Side-chain replacements in a minibinder against an enterobacterial DNA repair protein

We start with a 75-residue minibinder that lays one strand alongside a strand of its target and rests a long helix on the neighboring, largely hydrophobic surface. The target is an Enterobacteriaceae protein implicated in DNA repair with RecA and MutS. None of these binders has been made or assayed, so every structure and binding effect is a prediction.

The target sequence is: MTDEIDSDANNTHELTAEVARALIARGWRLTTAESCTGGNLAAALCAQADTAAFYDTGVVTFSDEAKRNVLQVRAETLAVHSAVSEACVQEMSSGILALAGADIAIAVSGYAGPEGGEDGTPAGTVWFAWNFRGQTETKTDVLCRRL

The starting binder is: MFTLRFTLEDFARKIGASLDTPEERERTRRRMEDYIVLVALYVLAVLMYMRFGEEFPAEPPEEQREIEEAIRRNQ

Backbone model:
Amino acid sequence: MTDEIDSDANNTHELTAEVARALIARGWRLTTAESCTGGNLAAALCAQADTAAFYDTGVVTFSDEAKRNVLQVRAETLAVHSAVSEACVQEMSSGILALAGADIAIAVSGYAGPEGGEDGTPAGTVWFAWNFRGQTETKTDVLCRRL
Amino acid sequence: MFTLRFTLEDFARKIGASLDTPEERERTRRRMEDYIVLVALYVLAVLMYMRFGEEFPAEPPEEQREIEEAIRRNQ
């Protein structure tokens, strides 16, 4: 327990510092859009001493209305696929990338409650998206090959 | 753009936790919240490493492989 958990927490802090340094060195800015994590991703980024050099904007959008209004997630996506879906998290990432004017976005959407979604999505399901500006449709094939 | 689905069941299996009761599910869900942040940042680091190569001092390849396998298992 303590070995793995403590190692993961230390790795997160050290990893965040390495990510920050790489972003700063290249002049790239990170942005985030959260739902179920309630701001915890932004908090980890803000724990860095030089946060303002690589990170300006993060949003928490709990409701479908917030996702539509703040991140311009399409109403059809929410109605057809729900907020906890690949389509929704893709649109969240594009929306926050555009809103913040950043180079890289992370979006996270999921169900935090004990019940699953009405569409049969299991409780505790979380979708992530990582979006690099100008590379939204073709640049994931490198990682897919390794998977 | 890269996406990933990750579930409470996937996490519970990883740590050997039961999800039989509401209390167990909530306890495991709270533990998962910290792990979600780690996943978000680790995968970002991996993606940056793959695009920029040795310019980014990423985690060792062994950890990268383990994370990639965990991601695959969630498919």
């Amino acid at each position: 327990m303590t070995d793995e958990i403590d190692s993961d927490a230390n790795n997160t802090h050290e990893l965040t510092a390495e990510v920050a340094r790489a972003l700063i060195a290249r002049g790239w800015r990170l942005t985030t859009a959260e739902s179920c994590t309630g701001g915890n991703l932004a908090a980890a980024l803000c724990a860095q001493a030089d946060t303002a050099a690589f990170y300006d904007t993060g949003v928490v959008t709990f409701s479908d209305e917030a996702k539509r209004n703040v991140l311009q997630v399409r109403a059809e996506t929410l109605a057809v696929h729900s907020a906890v879906s690949e389509a929704c998290v893709q649109e969240m990432s594009s929306g926050i990338l555009a809103l913040a004017g950043a180079d890289i976005a992370i979006a996270v959407s999921g169900y935090a409650g004990p019940e699953g979604g009405e569409d049969g999505t299991p409780a505790g399901t979380v979708w992530f998206a990582w979006n690099f500006r100008g590379q939204t449709e073709t640049k994931t094939d490198v990682l897919c090959r390794r998977l | 753009m890269f996406t990933l689905r990750f579930t409470l069941e996937d996490f519970a299996r990883k740590i050997g936790a039961s999800l039989d009761t509401p209390e167990e599910r909530e306890r495991t869900r709270r533990r998962m919240e910290d792990y979600i942040v780690l996943v978000a940042l680790y995968v970002l680091a991996v993606l940056m490493y793959m695009r920029f190569g040795e310019e980014f001092p990423a985690e060792p390849p062994e950890e990268q492989r383990e994370i990639e396998e965990a991601i695959r298992r969630n498919q």

Binder Phe2, Leu4 and Phe6 make backbone hydrogen bonds with target Trp130, Phe128 and Val126. The binder's second helix runs past the same residues toward target Arg26 and Trp28. Each mutant is built on, and compared with, the current lead, initially this design.

Our first mutant combines p.Thr3Leu and p.Ala40Phe, and predicted binding is far weaker. In the lead, binder Thr3 hydrogen-bonds from the strand to target Glu86, while helical Ala40 nestles against target Leu41, Ile106 and Phe128. The mutant cannot be placed reliably on the target. A lost hydrogen bond or a crowding ring could be responsible, and we cannot separate them.

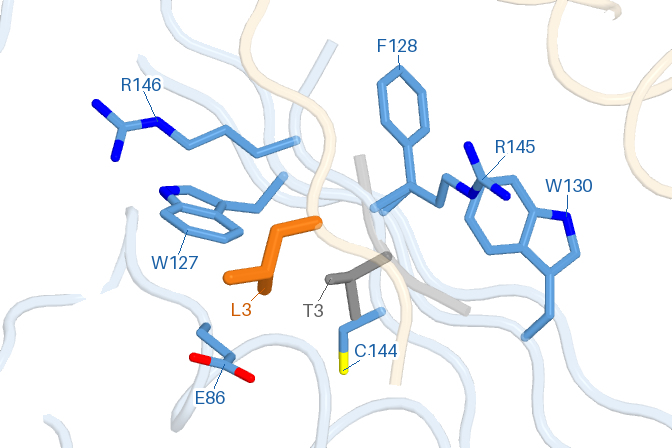
The p.Thr3Leu site, with the old side chain gray, the new one orange, and target residues including Glu86, Trp127 and Phe128 blue. Throughout, dashed lines are the polar contacts of just the one model drawn; the description keeps to bonds found in a majority of the models.

On the strand, p.Leu4Met is predicted to be harmless, with no gain. Methionine keeps the backbone bond to target Phe128 and, like leucine, lies against Phe128 and Trp130. These similarly sized hydrophobic side chains seem interchangeable here, and the lead keeps leucine.

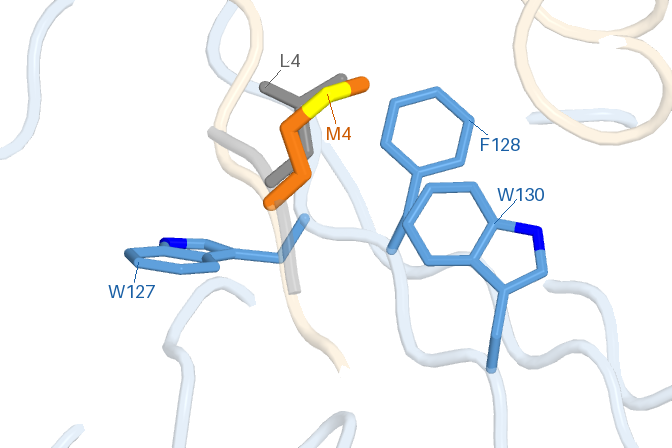
The p.Leu4Met replacement beside target Trp127, Phe128 and Trp130.

In the second helix, p.Ile36Trp is strongly disfavored by the calculation. Tryptophan retains isoleucine's contacts with target Thr37, Val126 and Phe128 and adds Cys36. But the binder shifts, its Leu4 losing side-chain contact with target Phe128 and its Leu38 leaving target Thr12. The large ring probably fits only at its neighbors' expense.

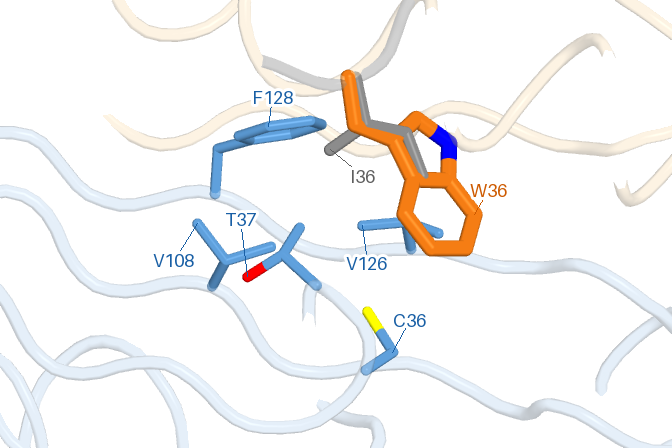
The p.Ile36Trp replacement among target Cys36, Thr37, Val126 and Phe128.

Pairing p.Phe2Lys with p.Glu68Ala leaves predicted binding about the same. Lysine gives up phenylalanine's packing against target Trp130, Thr140 and Leu143 for contact with Cys144, but keeps the backbone bond to Trp130. In the binder's third helix, Glu68 only grazes target Leu147, and alanine has no lasting partner. Backbone pairing may matter more than the ring at position 2. Neither replacement is kept.

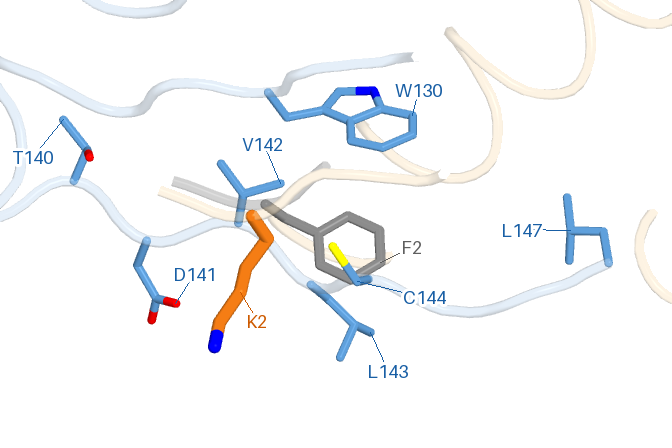
The p.Phe2Lys replacement near target Trp130, Thr140, Leu143 and Cys144.

On its own, p.Ala40Leu is predicted to diminish binding greatly. Leucine keeps the backbone hydrogen bond to target Trp130 and touches Ile106, Val108, Phe128 and Trp130, but loses target Leu41. Although contacts form elsewhere, binder Ile36 and Leu38 part from target Thr37 and Thr12. I infer that the helix needs a small residue here to seat properly.

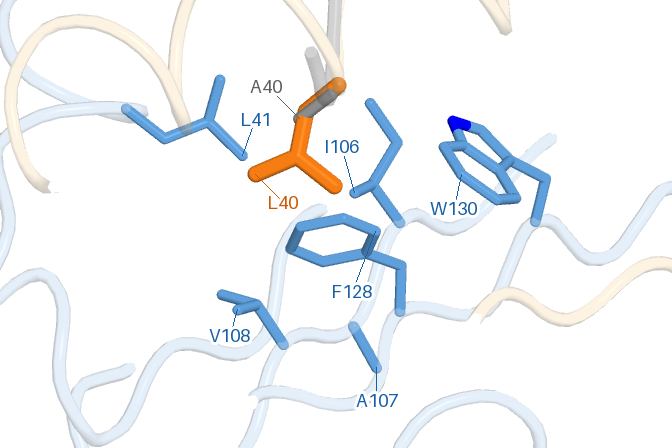
The p.Ala40Leu replacement among target Leu41, Ile106, Val108, Phe128 and Trp130.

At the binder's amino terminus, p.Met1Val is neutral in the calculation. Valine still touches target Asn131, but lacks methionine's contact with Gln90 and its backbone bonds to Gln135 and Thr136. Those interactions apparently contribute little, and the lead is unchanged.

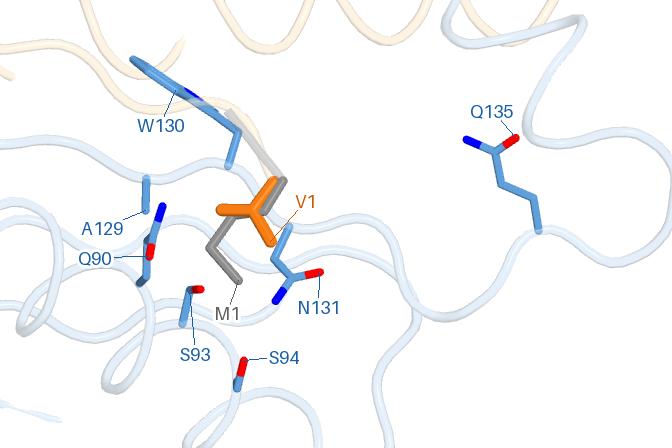
The p.Met1Val replacement near target Gln90, Asn131 and Gln135.

Together, p.Phe2Leu and p.Asp34Pro are predicted to boost binding. Leucine keeps both the backbone bond and the packing with target Trp130, while letting go of Thr140 and Leu143. Position 34, in the second helix, has no steady target partner as either aspartate or proline. Proline restricts the backbone and removes a charge, but the contacts do not explain the gain. Both replacements enter the current lead.

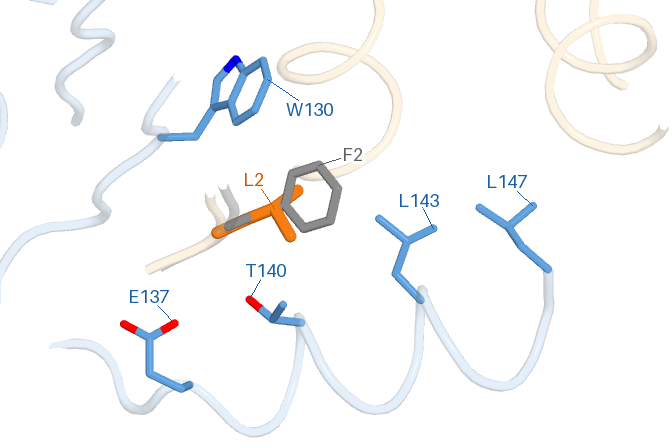
The p.Phe2Leu replacement beside target Trp130, Thr140 and Leu143.

The next mutant carries p.Leu2Phe, p.Thr3Ile and p.Val37Pro, and predicted binding hardly changes. The restored phenylalanine touches target Trp130 and Asp141. Isoleucine lacks threonine's hydroxyl and loses the hydrogen bond to target Glu86, but in a shifted pose its backbone bonds to Lys139 and Asp141. Proline, like valine, meets target Asn40 and Leu41. Gains and losses may cancel, and none of the three is retained.

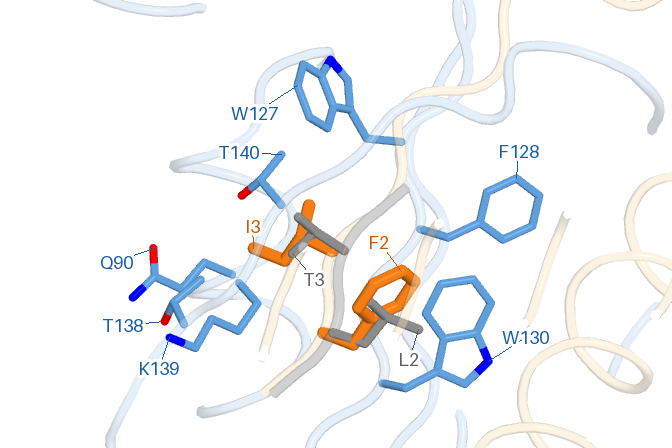
The p.Thr3Ile and p.Leu2Phe replacements with target Gln90, Trp127, Trp130 and Lys139.

Further along the strand, p.Phe6Met is predicted to be harmless. The backbone bond to target Val126 persists, and methionine adds contact with Phe128, while binder Arg29 and Arg51 lose hydrogen bonds to the target. A flexible hydrophobic side chain seems acceptable without offering an advantage, so phenylalanine stays.

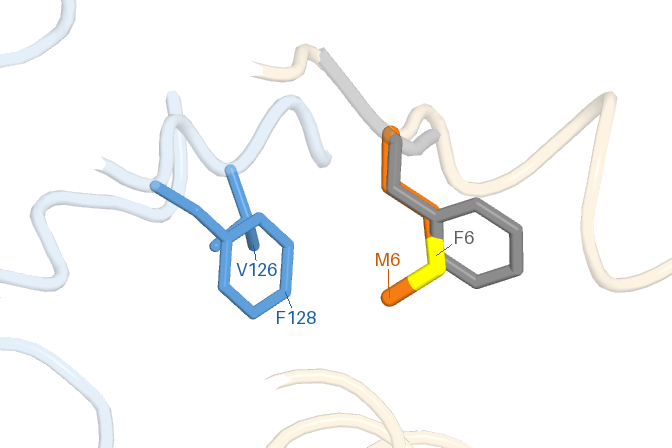
The p.Phe6Met replacement beside target Val126 and Phe128.

Now take p.Phe11Tyr, p.Arg29His and p.Val39Arg, a combination favored by the calculation. In the first helix, tyrosine brushes target Asp8, where phenylalanine has no regular contact. In the second, histidine trades Arg29's hydrogen bond to the backbone of target Ala112 for contact with Pro114. Binder Arg39 leans on target Phe128 as valine does, presumably through its hydrocarbon stem. Binder Leu8 also switches its backbone bond from target Gly124 to Ala123. No single replacement can take the credit, and all three go forward.

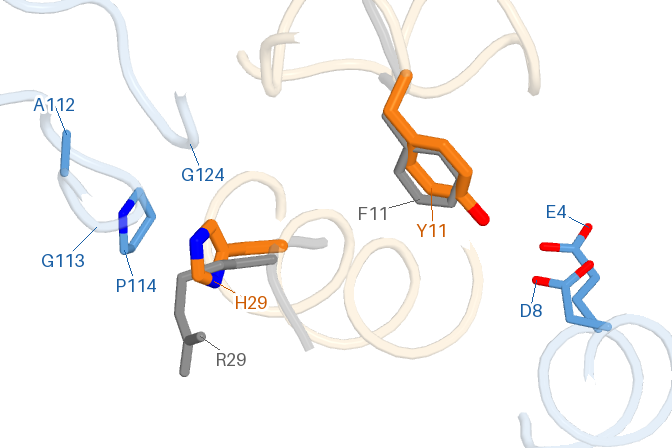
The p.Arg29His and p.Phe11Tyr replacements with target Asp8, Ala112 and Pro114.

With p.Met48Val, late in the second helix, predicted binding holds level. The shorter valine keeps target Leu23 but no longer reaches Ala22. Binder Tyr49 gains a hydrogen bond to target Glu18, while binder Arg51 loses its bond to target Gln135. A smaller hydrophobic residue appears adequate, though the lead retains methionine.

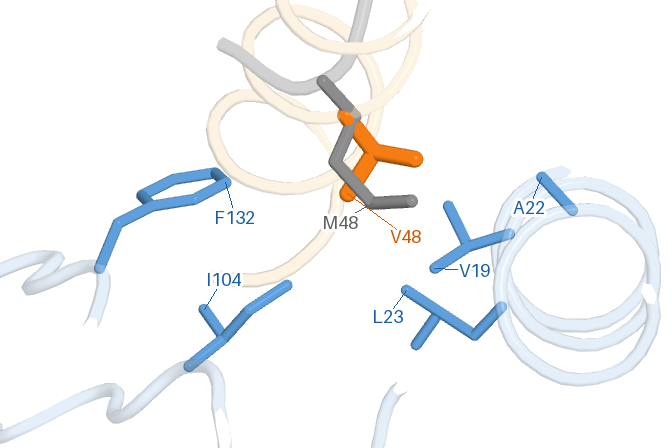
The p.Met48Val replacement among target Val19, Ala22, Leu23 and Phe132.

One turn onward, p.Phe52Trp makes little difference to predicted binding. Tryptophan preserves phenylalanine's contacts with target Arg26 and Trp28 and extends to Ala22. There seems to be room for a larger ring but no reward for it, and it is not carried forward.

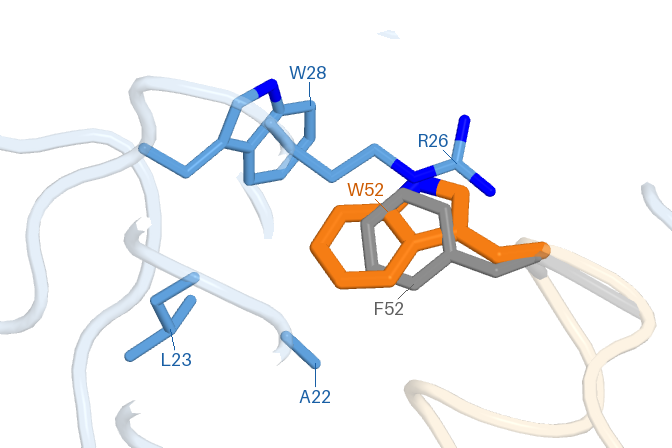
The p.Phe52Trp replacement near target Ala22, Arg26 and Trp28.

Back at position 48, p.Met48Arg is predicted to be harmful. Methionine's packing against target Ala22 and Leu23 disappears, and the new positive charge sits near target Arg26. Binder Leu44 and Arg51 lose contacts too. Since valine is tolerated here, the likely trouble is charge repulsion together with lost hydrophobic contact.

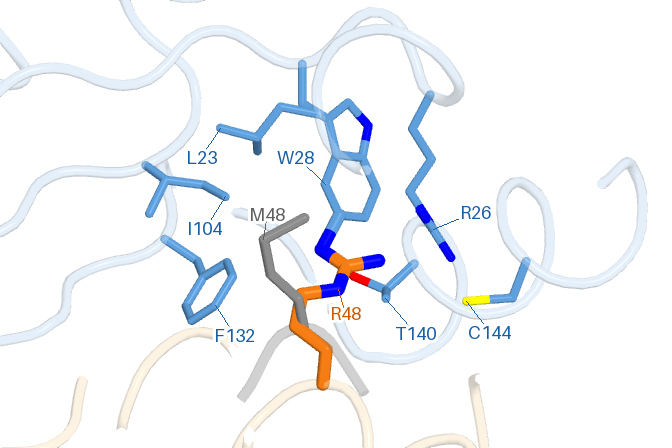
The p.Met48Arg replacement with target Leu23, Arg26, Trp28 and Phe132.

In the loop after this helix, p.Glu54Ile gives stronger predicted binding. Glutamate has no persistent target contact, whereas isoleucine settles against target Arg26 and Trp28. Nearby contacts rearrange, with binder Met48 trading target Ala22 for Trp28 and binder Phe52 gaining target Phe132. Isoleucine plausibly extends the hydrophobic interface over the tryptophan ring and the arginine stem. This mutant becomes the current lead.

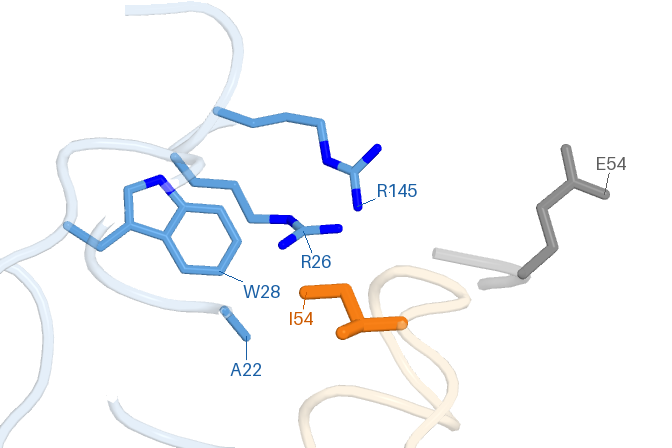
The p.Glu54Ile replacement near target Arg26 and Trp28, with the old binder laid onto the new pose.

Combining p.Arg5His, p.Ala40Lys and p.Phe52Leu is predicted to be very harmful. In the lead, binder Arg5 lies against target Thr125 and Trp127, Ala40 against target Phe128, and Phe52 against target Trp28 and Phe132. The mutant yields no trustworthy bound arrangement. Burying a long, charged lysine at position 40 is a reasonable suspect, given the leucine result there, but the other replacements may contribute.

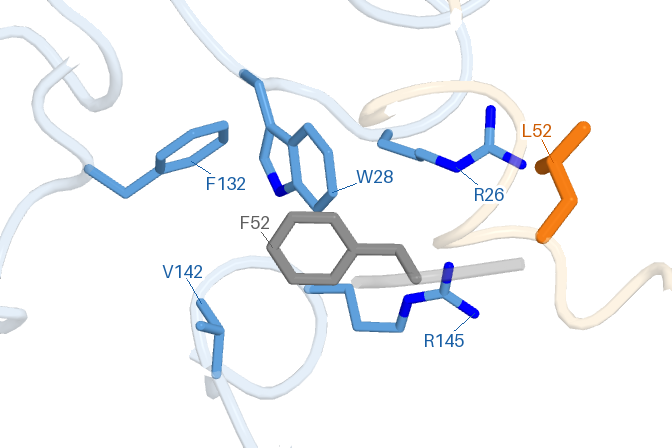
The p.Phe52Leu replacement near target Arg26, Trp28 and Phe132, with the mutant laid onto the earlier design's pose.

At the end of the strand, p.Thr7Ile makes predicted binding much weaker. Isoleucine maintains threonine's contact with target Thr125 and adds Pro122, so the contacts do not account for the drop. Threonine's hydroxyl might support the turn into the binder's first helix, but that is conjecture.

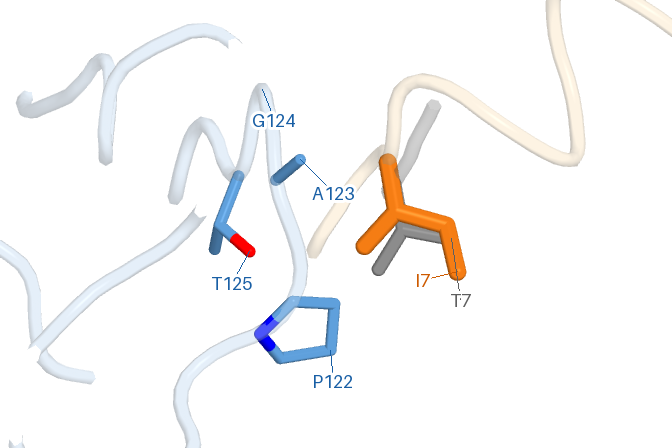
The p.Thr7Ile replacement beside target Pro122, Ala123, Gly124 and Thr125.

The loop replacement p.Glu59Val is predicted to be helpful. Glutamate has no steady partner on the target, and valine only skims target Leu15. Around it, however, binder Phe56 gains contact with target Leu15, and binder Ala58 with target Glu14 and Leu15. Removing a negative charge may let the loop settle against this helix, which carries acidic residues of its own. Valine joins the current lead.

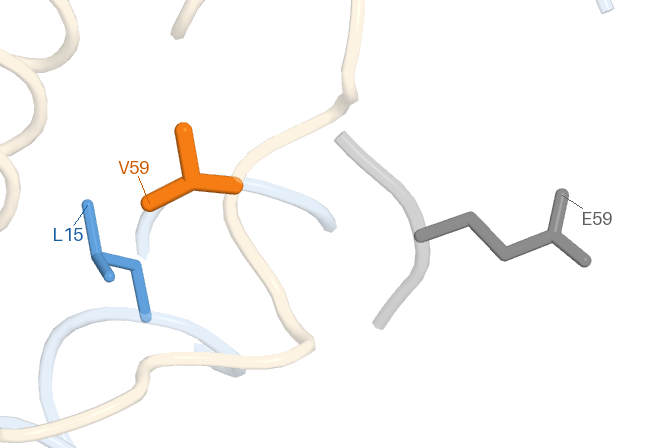
The p.Glu59Val replacement near target Leu15, with the old binder laid onto the new pose.

The strand pair p.Leu4Trp and p.Phe6Glu is disfavored by the calculation. Their backbone bonds to target Phe128 and Val126 survive, and both new side chains gain contact with Phe128. Elsewhere, binder Pro34 loses target Ile5 and binder Met48 loses target Leu23. The cost could come from tryptophan's bulk, from a carboxylate against a hydrophobic surface, or from both.

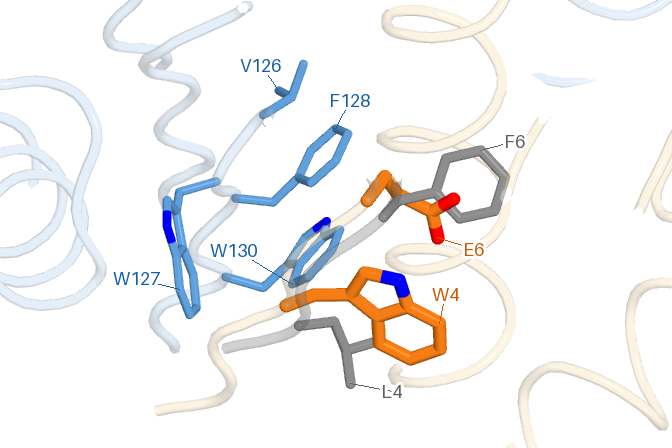
The p.Leu4Trp and p.Phe6Glu replacements with target Val126, Trp127, Phe128 and Trp130.

The best design of the series therefore carries p.Phe2Leu, p.Phe11Tyr, p.Arg29His, p.Asp34Pro, p.Val39Arg, p.Glu54Ile and p.Glu59Val. Its predicted binding is far stronger than that of the starting design, and its interface is modelled with confidence.

Its sequence is: MLTLRFTLEDYARKIGASLDTPEERERTHRRMEPYIVLRALYVLAVLMYMRFGIEFPAVPPEEQREIEEAIRRNQ

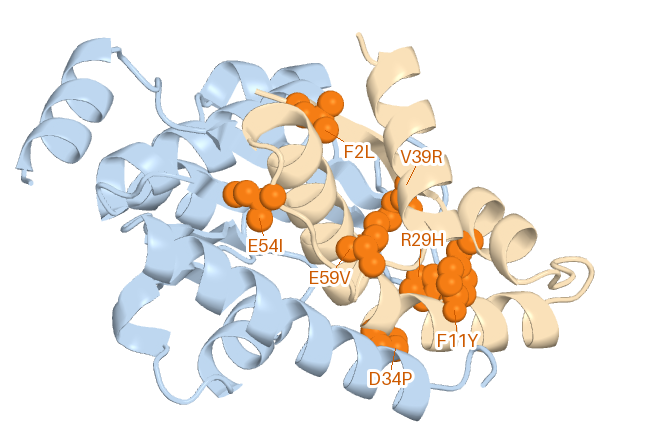
The whole final complex, with the target pale blue, the binder pale orange, and side chains that differ from the start as orange spheres.

So what does this target want? The predictions favor a strand whose positions 2, 4 and 6 pair through the backbone with target Trp130, Phe128 and Val126. Position 2 accepts varied side chains, methionine can stand in for the hydrophobic residues at 4 and 6, and threonine is much preferred to isoleucine at 7. Along the binder's long helix, they favor a moderate hydrophobic residue at 36 and a small one, alanine, at 40. Binder Leu44 and Leu47 cover target Trp130, followed by a nonpolar side chain at 48 and an aromatic one at 52.

In the following loop, the predictions favor branched hydrophobic residues over glutamate, at 54 beside target Arg26 and Trp28 and at 59 near target Leu15. They argue against extra bulk at 36 or 40, a positive charge at 48, and tryptophan at 4 combined with glutamate at 6. Several disfavored mutants gain contacts at the replaced residue, so judge each side chain by how the whole binder sits around it.